Side-chain substitutions in a minibinder against the leukemia inhibitory factor receptor

The site on this fibronectin type-III domain of the human leukemia inhibitory factor receptor poses a mixed chemical problem. Aromatic, aliphatic and charged side chains lie close together on its strands, beside loops rich in glycine and serine. A binder has to fit this uneven surface while compensating for the water it displaces from polar groups.

Target sequence: PIVAPNFTVEDTSADSILVKWEDIPVEELRGFLRGYLFYFGKGERDTSKMRVLESGRSDIKVKNITDISQKTLRIADLQGKTSYHLVLRAYTDGGVGPEKSMYVVTKENS

Starting binder, 80 residues: LKKKFSKENQKIVKKVMKELEKKYKGLRAFLYPDDNGNFVVELVYKGKLFNFVFKADKPLEEQIKKLRREAKEFVEELNN

This is the structural model for those sequences.
């Protein structure tokens, strides 16, 4: 794909975030859509890129979404009052597309 | 500026990626450039991420051997 999927945060709680994304227009896919990669980890805006520049394990978690009809995802078991960096990419048989990122702060536990 | 990772080398790495996906059920491998002109092989297994950065100025064969070893360790650690 030559564009990232547009996504928004639909709901935030103390321990979860619900995201929703839109279809990429067919003319911008540049191939057959195979799925989405959704990345999430702790991080504040402008602190760093989510991807690791060196080889190794990452603290970032990833969901590989192969059901191309799926347009929402709830990530759970998050820490309260914590900033998370969220990234979504689509991939086709031709490769992985660009990323769209966003930062969300979970609510306080109460 | 750093050397770019050749298309021939990318084809070789893609073959290794497919090999790894066949060897480890549930593992997916993805290839993309980083901001420094290197190429990243991203391994996804059981919701966890492992990156291997192929440097354009380093021997390809040595890096492939290292990727195979580290991919095995990554998978085995998550299966324990």
């Amino acid at each position: 794909p030559i564009v990232a999927p547009n996504f928004t945060v639909e709901d935030t709680s103390a321990d979860s975030i619900l995201v929703k994304w839109e279809d990429i227009p067919v003319e911008e896919l540049r191939g057959f859509l195979r799925g989405y990669l959704f990345y999430f980890g702790k991080g504040e805006r402008d602190t760093s890129k989510m991807r690791v520049l060196e080889s190794g394990r990452s603290d970032i978690k990833v969901k590989n979404i192969t059901d191309i009809s799926q347009k929402t995802l709830r990530i759970a078991d998050l820490q309260g009052k914590t900033s998370y960096h969220l990234v979504l990419r689509a991939y086709t048989d031709g490769g992985v597309g660009p990323e769209k990122s966003m930062y969300v702060v979970t609510k306080e536990n109460s | 500026l750093k050397k770019k990772f050749s298309k021939e080398n990318q084809k070789i790495v893609k073959k290794v990626m497919k090999e790894l996906e066949k060897k480890y059920k549930g593992l997916r491998a993805f290839l993309y450039p980083d901001d420094n002109g290197n190429f990243v092989v991203e391994l996804v297994y059981k919701g966890k991420l492992f990156n291997f950065v192929f440097k354009a100025d380093k021997p390809l064969e040595e890096q492939i051997k290292k990727l195979r070893r580290e991919a095995k360790e990554f998978v085995e650690e998550l299966n324990n």

All structures and binding effects described here are computational predictions, not measurements. Each round is compared with the parent sequence, the best design up to that point, and substitutions are carried forward only where stated. Receptor residues are marked "target"; all others belong to the binder.

Round 1. K55L replaces a loop lysine that has no steady contact with the target. Computed binding goes down, and the variant cannot be placed reliably on the receptor. The contacts do not explain the loss.

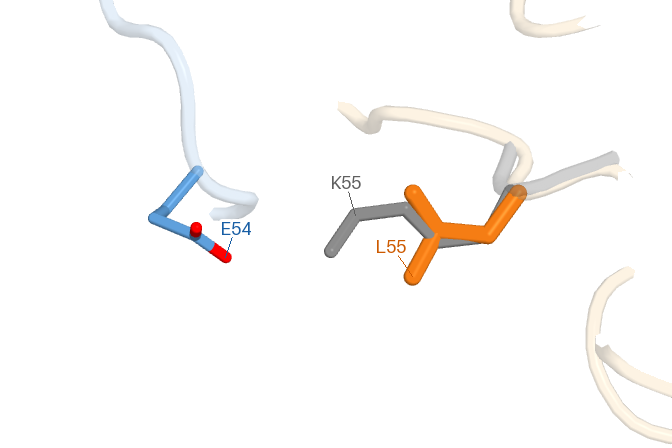
K55L near target E54, overlaid on the parent's pose, with the old side chain gray, the new one orange and the target residue blue. Each close-up shows one of several predicted models, with close polar atoms joined by dashes; some don't hold up in repeat predictions, and the text doesn't count them.

Round 2. E42L changes a strand 2 glutamate that hydrogen-bonds to and rests against target Y39, while F50L changes a strand 3 ring lying against target G56 and R57. The pair is predicted to weaken binding. No dependable bound arrangement emerges. Leucine cannot keep a side-chain hydrogen bond to the tyrosine, a plausible cost, although the substitutions are not separated here.

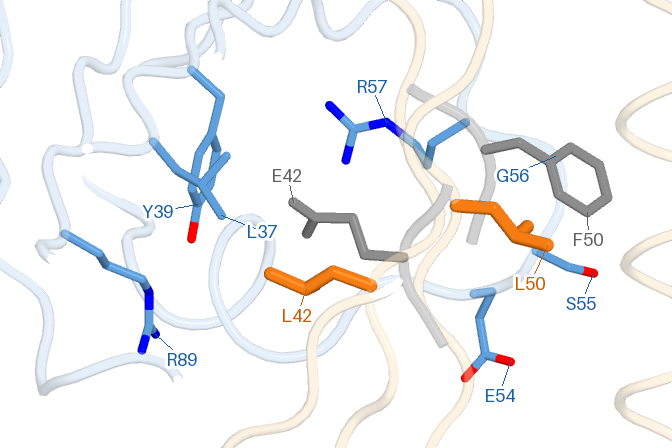
E42L and F50L with nearby target residues, including Y39, G56 and R57.

Round 3. F30V alters the strand 1 phenylalanine that sits against target L37, Y91 and V96, and F52L alters a strand 3 residue that only grazes target S55. Computed binding goes down sharply, leaving the binder's position uncertain. Valine is probably too short to cover the hydrophobic patch, though F52L may contribute.

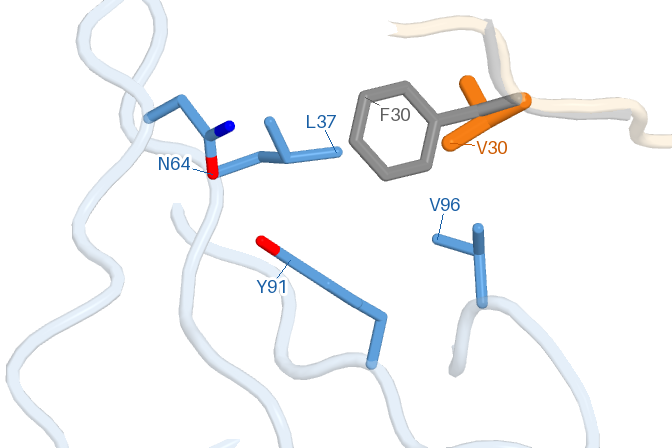
F30V overlaid on the parent's pose, with target L37, N64, Y91 and V96.

Round 4. V53T is combined with F74Q. V53, in strand 3, touches target E54 and makes a backbone hydrogen bond to target S55; F74, in helix 2, lies against target R57. Together they are predicted to weaken binding, and the new contacts cannot be assigned with confidence. Both side chains become more polar, so poorer nonpolar packing at either position could be responsible.

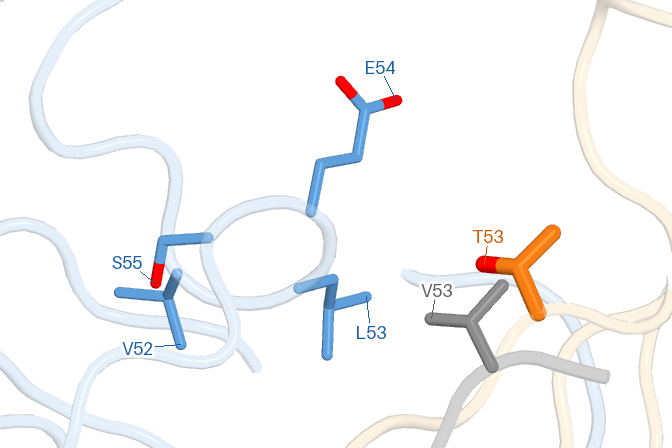
V53T beside target V52, L53, E54 and S55.

Round 5. K48H and N51K both fall in strand 3, where K48 brushes target K61 and V62 and N51 shares a backbone hydrogen bond with target G56. Computed binding goes up, and both enter the parent sequence. H48 now rests against target K61, while K51 keeps the backbone bond. Removing a positive charge beside a target lysine may help, but neither substitution can be credited alone.

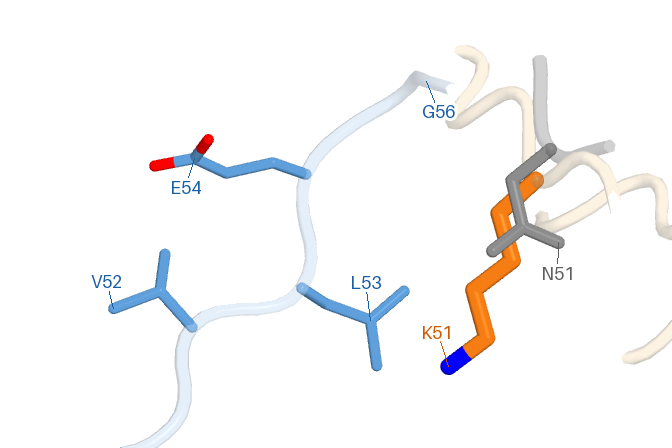
N51K with target V52, L53, E54 and G56.

Round 6. F30Y adds a hydroxyl to the ring contacting target L37, Y91 and V96, and H48E replaces the histidine beside target K61. This combination is predicted to weaken binding greatly. The complex is too uncertain to yield contacts. Burying a hydroxyl in a hydrophobic patch could be costly, although this round does not isolate that effect.

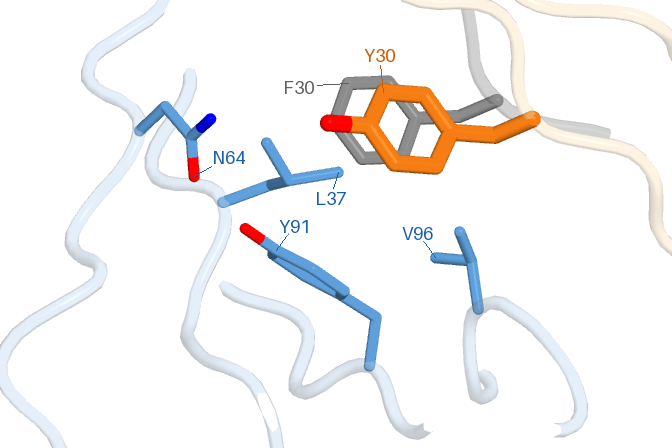
F30Y among target L37, N64, Y91 and V96.

Round 7. L78V shortens a helix 2 side chain that makes no persistent target contact. Computed binding is essentially unchanged. Valine also lacks a steady contact, which probably explains the indifference.

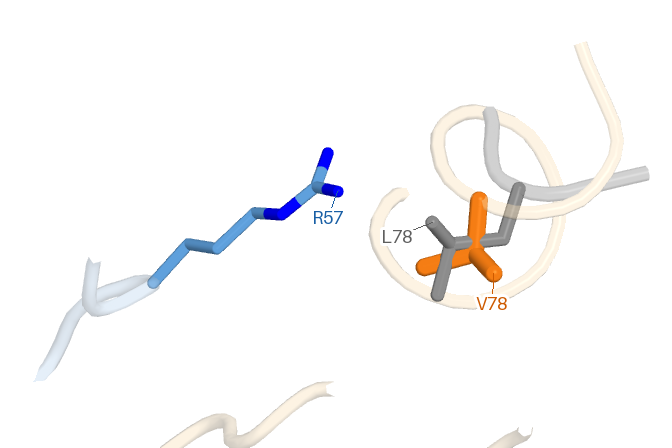
L78V near target R57.

Round 8. V44L lengthens a strand 2 side chain that meets target V62. The substitution is predicted to weaken binding. L44 still reaches that valine, but binder L49 loses its own contact with it, suggesting that the extra bulk crowds a neighbor.

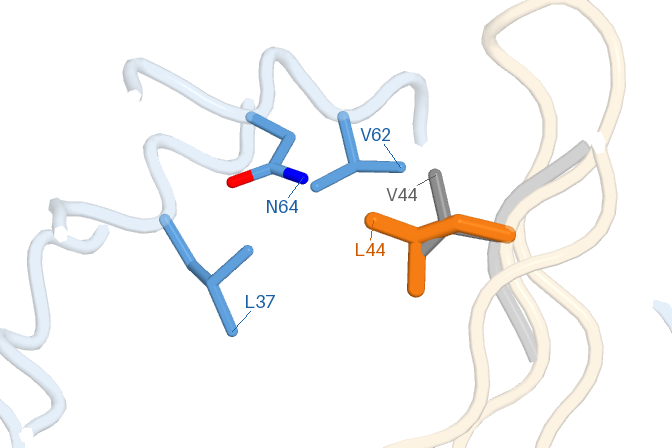
V44L with target L37, V62 and N64.

Round 9. K51P changes the strand 3 residue whose backbone pairs with target G56, and P59S changes a loop residue without a stable target contact. Computed binding goes down steeply, and no reliable binding geometry is found. Proline lacks an amide hydrogen and fits strands poorly, so it may disrupt the pairing; an effect of P59S on the fold is also possible.

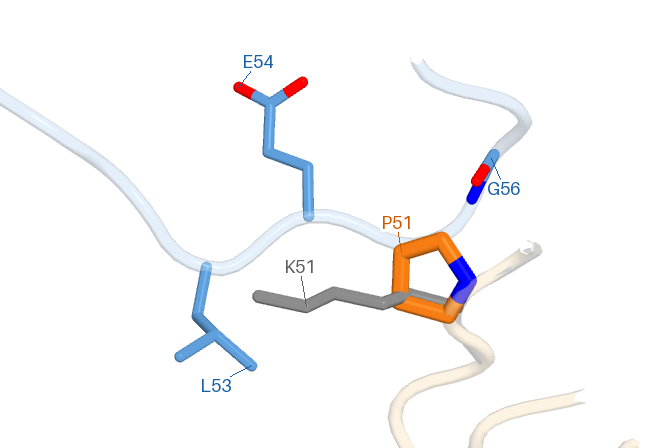
K51P overlaid on the parent's pose, with target L53, E54 and G56.

Round 10. G47D adds an acidic side chain at a loop position whose backbone hydrogen-bonds to that of target V62. It is predicted to strengthen binding and joins the parent sequence. D47 preserves the backbone bond, lies against target K63 and forms a salt bridge with it. The gain likely comes from adding a charge pair without disturbing the existing bond.

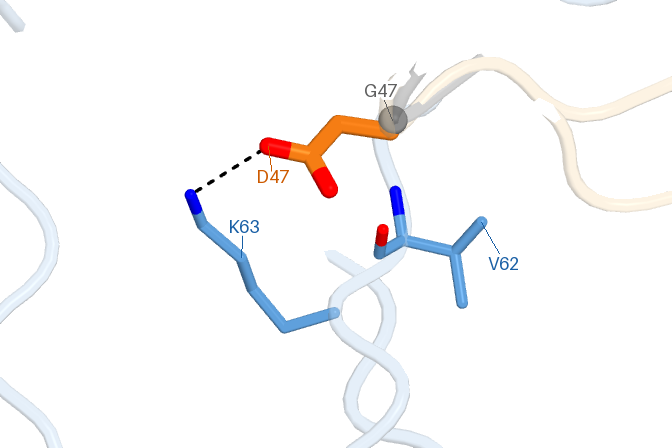
G47D with target V62 and K63.

Round 11. N36Q alters a loop residue with no regular target contact, and E77W replaces a helix 2 glutamate salt-bridged to target R57. Predicted binding stays about level. W77 lies against the arginine, but the salt bridge is gone and binder F74 no longer contacts that residue. These gains and losses may cancel.

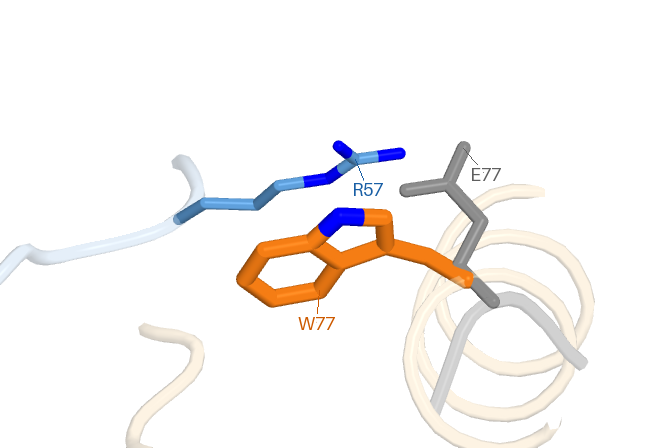
E77W beside target R57.

Round 12. L78V is made again, now in the parent sequence containing D47, where L78 still has no steady target contact. Computed binding hardly moves. As before, the valine does not engage the receptor consistently.

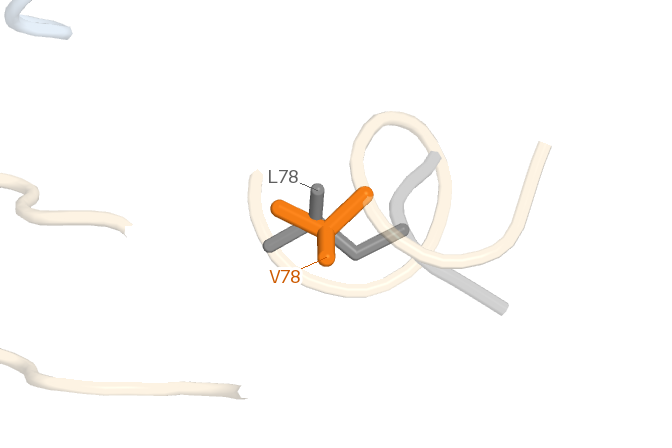
L78V, with no target residue close enough to be drawn.

Round 13. F30Y, at the ring facing target L37, Y91 and V96, is paired with E70M, at a helix 2 position lacking a persistent target contact. Computed binding goes down by a wide margin, with no trustworthy placement of the binder. Both tyrosine variants fare similarly despite different partners, which implicates the hydroxyl without isolating it.

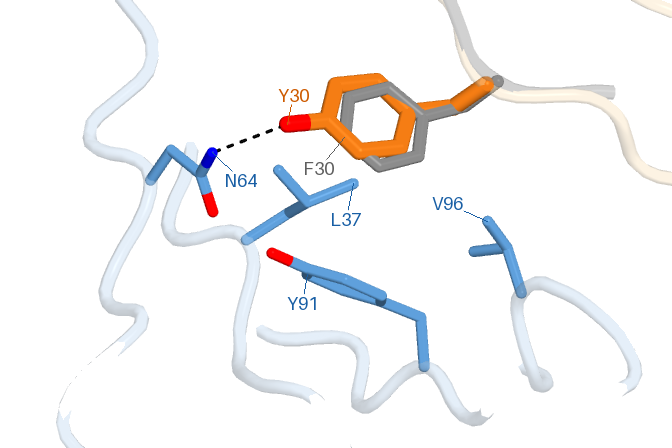
F30Y with target L37, N64, Y91 and V96.

Round 14. L31H changes a strand 1 residue in marginal contact with target V96, and H48E changes the histidine resting on target K61. The pair is predicted to strengthen binding, and both are carried forward. H31 makes a backbone-to-backbone hydrogen bond with target V96, while E48 stays against target K61 and forms salt bridges to it and to target R57. Charge complementarity, the added backbone bond or both may account for the gain. The result also points toward F30Y as the liability in round 6.

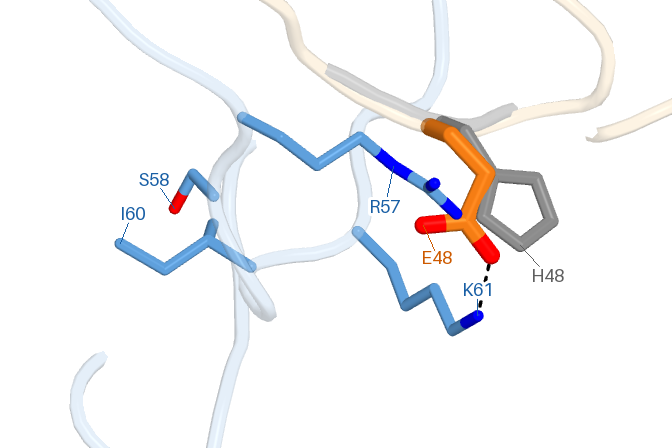
H48E with target R57, S58, I60 and K61.

Round 15. F30N and F50S put small polar side chains in place of two rings, the first contacting target L37, Y91 and V96 and the second target G56 and R57. They are predicted to weaken binding severely. The bound orientation is unresolved, and loss of nonpolar surface at one or both positions is the likely cause.

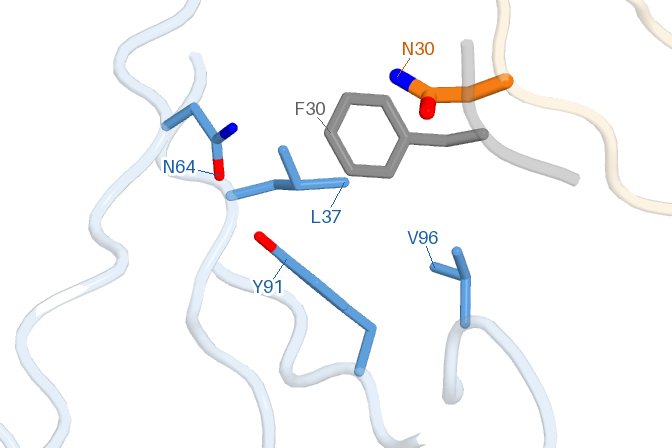
F30N among target L37, N64, Y91 and V96.

Round 16. F50L alone replaces the ring lying against target G56 and R57. Computed binding remains about the same. L50 keeps both contacts, although binder L78 loses a contact with target R57 that it makes in this parent sequence. Leucine appears sufficient here, which suggests that E42L drives the loss in round 2, allowing for the different parent.

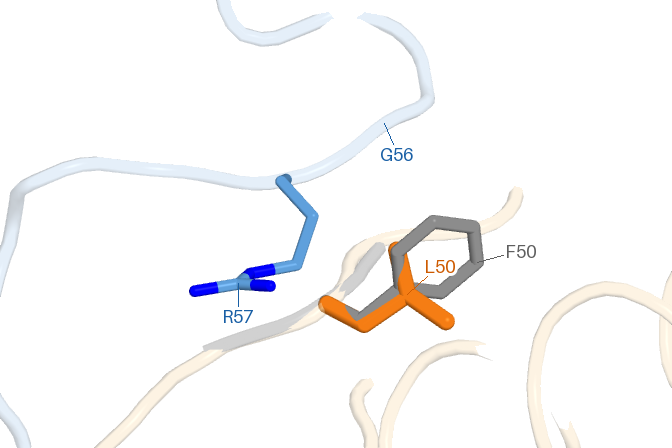
F50L beside target G56 and R57.

Round 17. F30G removes the side chain covering target L37, Y91 and V96. It comes with L49F, which enlarges a strand 3 residue that touches target Y39, S58 and V62 and pairs with the backbone of that serine. Computed binding goes down heavily, and no well-defined complex results. An uncovered hydrophobic patch, crowding at position 49 or both could explain this.

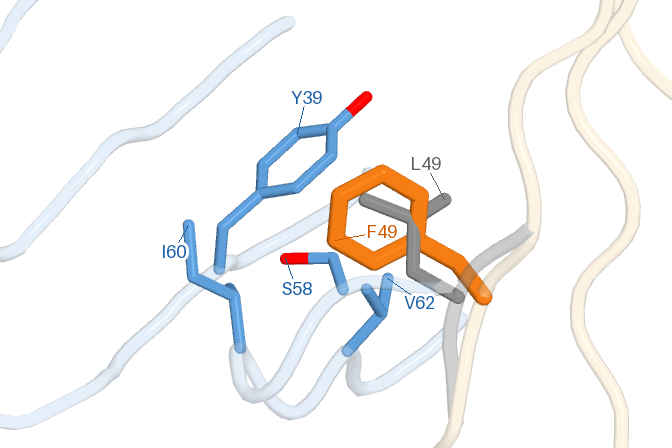
L49F overlaid on the parent's pose, with target Y39, S58, I60 and V62.

Round 18. A71V enlarges a helix 2 residue that has no lasting target contact. No appreciable change in binding is predicted. V71 makes no steady contact either, and the helix seems to accommodate it.

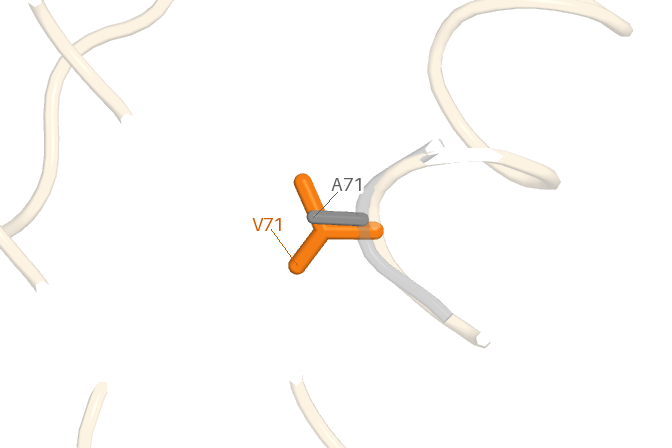
A71V, with no target residue near enough to be shown.

The best design is the one from round 14. It differs from the start by L31H, G47D, K48E and N51K, which together are predicted to strengthen binding greatly, and its interface is modelled with confidence.

Final sequence: LKKKFSKENQKIVKKVMKELEKKYKGLRAFHYPDDNGNFVVELVYKDELFKFVFKADKPLEEQIKKLRREAKEFVEELNN

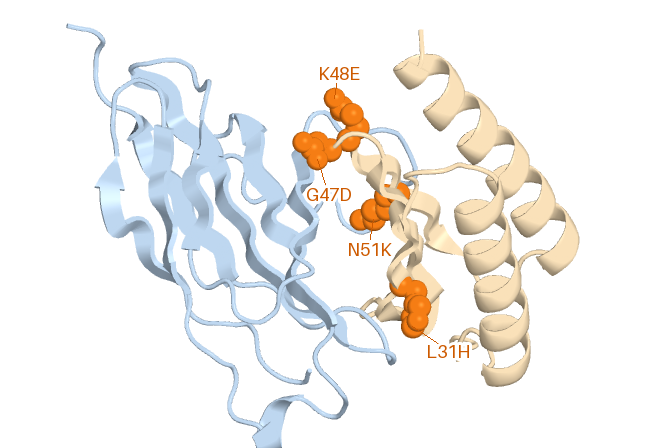
The whole final complex, with the target pale blue, the binder pale orange and side chains that differ from the start as orange spheres.

The predictions favor a binder with closely fitted nonpolar side chains: phenylalanine at position 30 against target L37, Y91 and V96, and V44 and L49 around target V62. Every variant replacing F30 has far weaker computed binding, although each also carries a second substitution. Position 50 accepts phenylalanine or leucine, and E42 appears worth keeping for its hydrogen bond to target Y39.

They also favor backbone pairing flanked by acidic side chains. Binder positions 47, 49, 51 and 53 hydrogen-bond through their backbones to target V62, S58, G56 and S55, respectively, and position 31 to target V96. D47 meets target K63, and E48 meets target R57 and K61. Helix 2 covers target R57 and tolerates several substitutions without predicted gain. On this evidence, the features to avoid are small or polar residues at position 30, tyrosine included, extra bulk at 44 and possibly 49, leucine at 55, proline in the paired strand, and polar replacements at 53 and 74 together.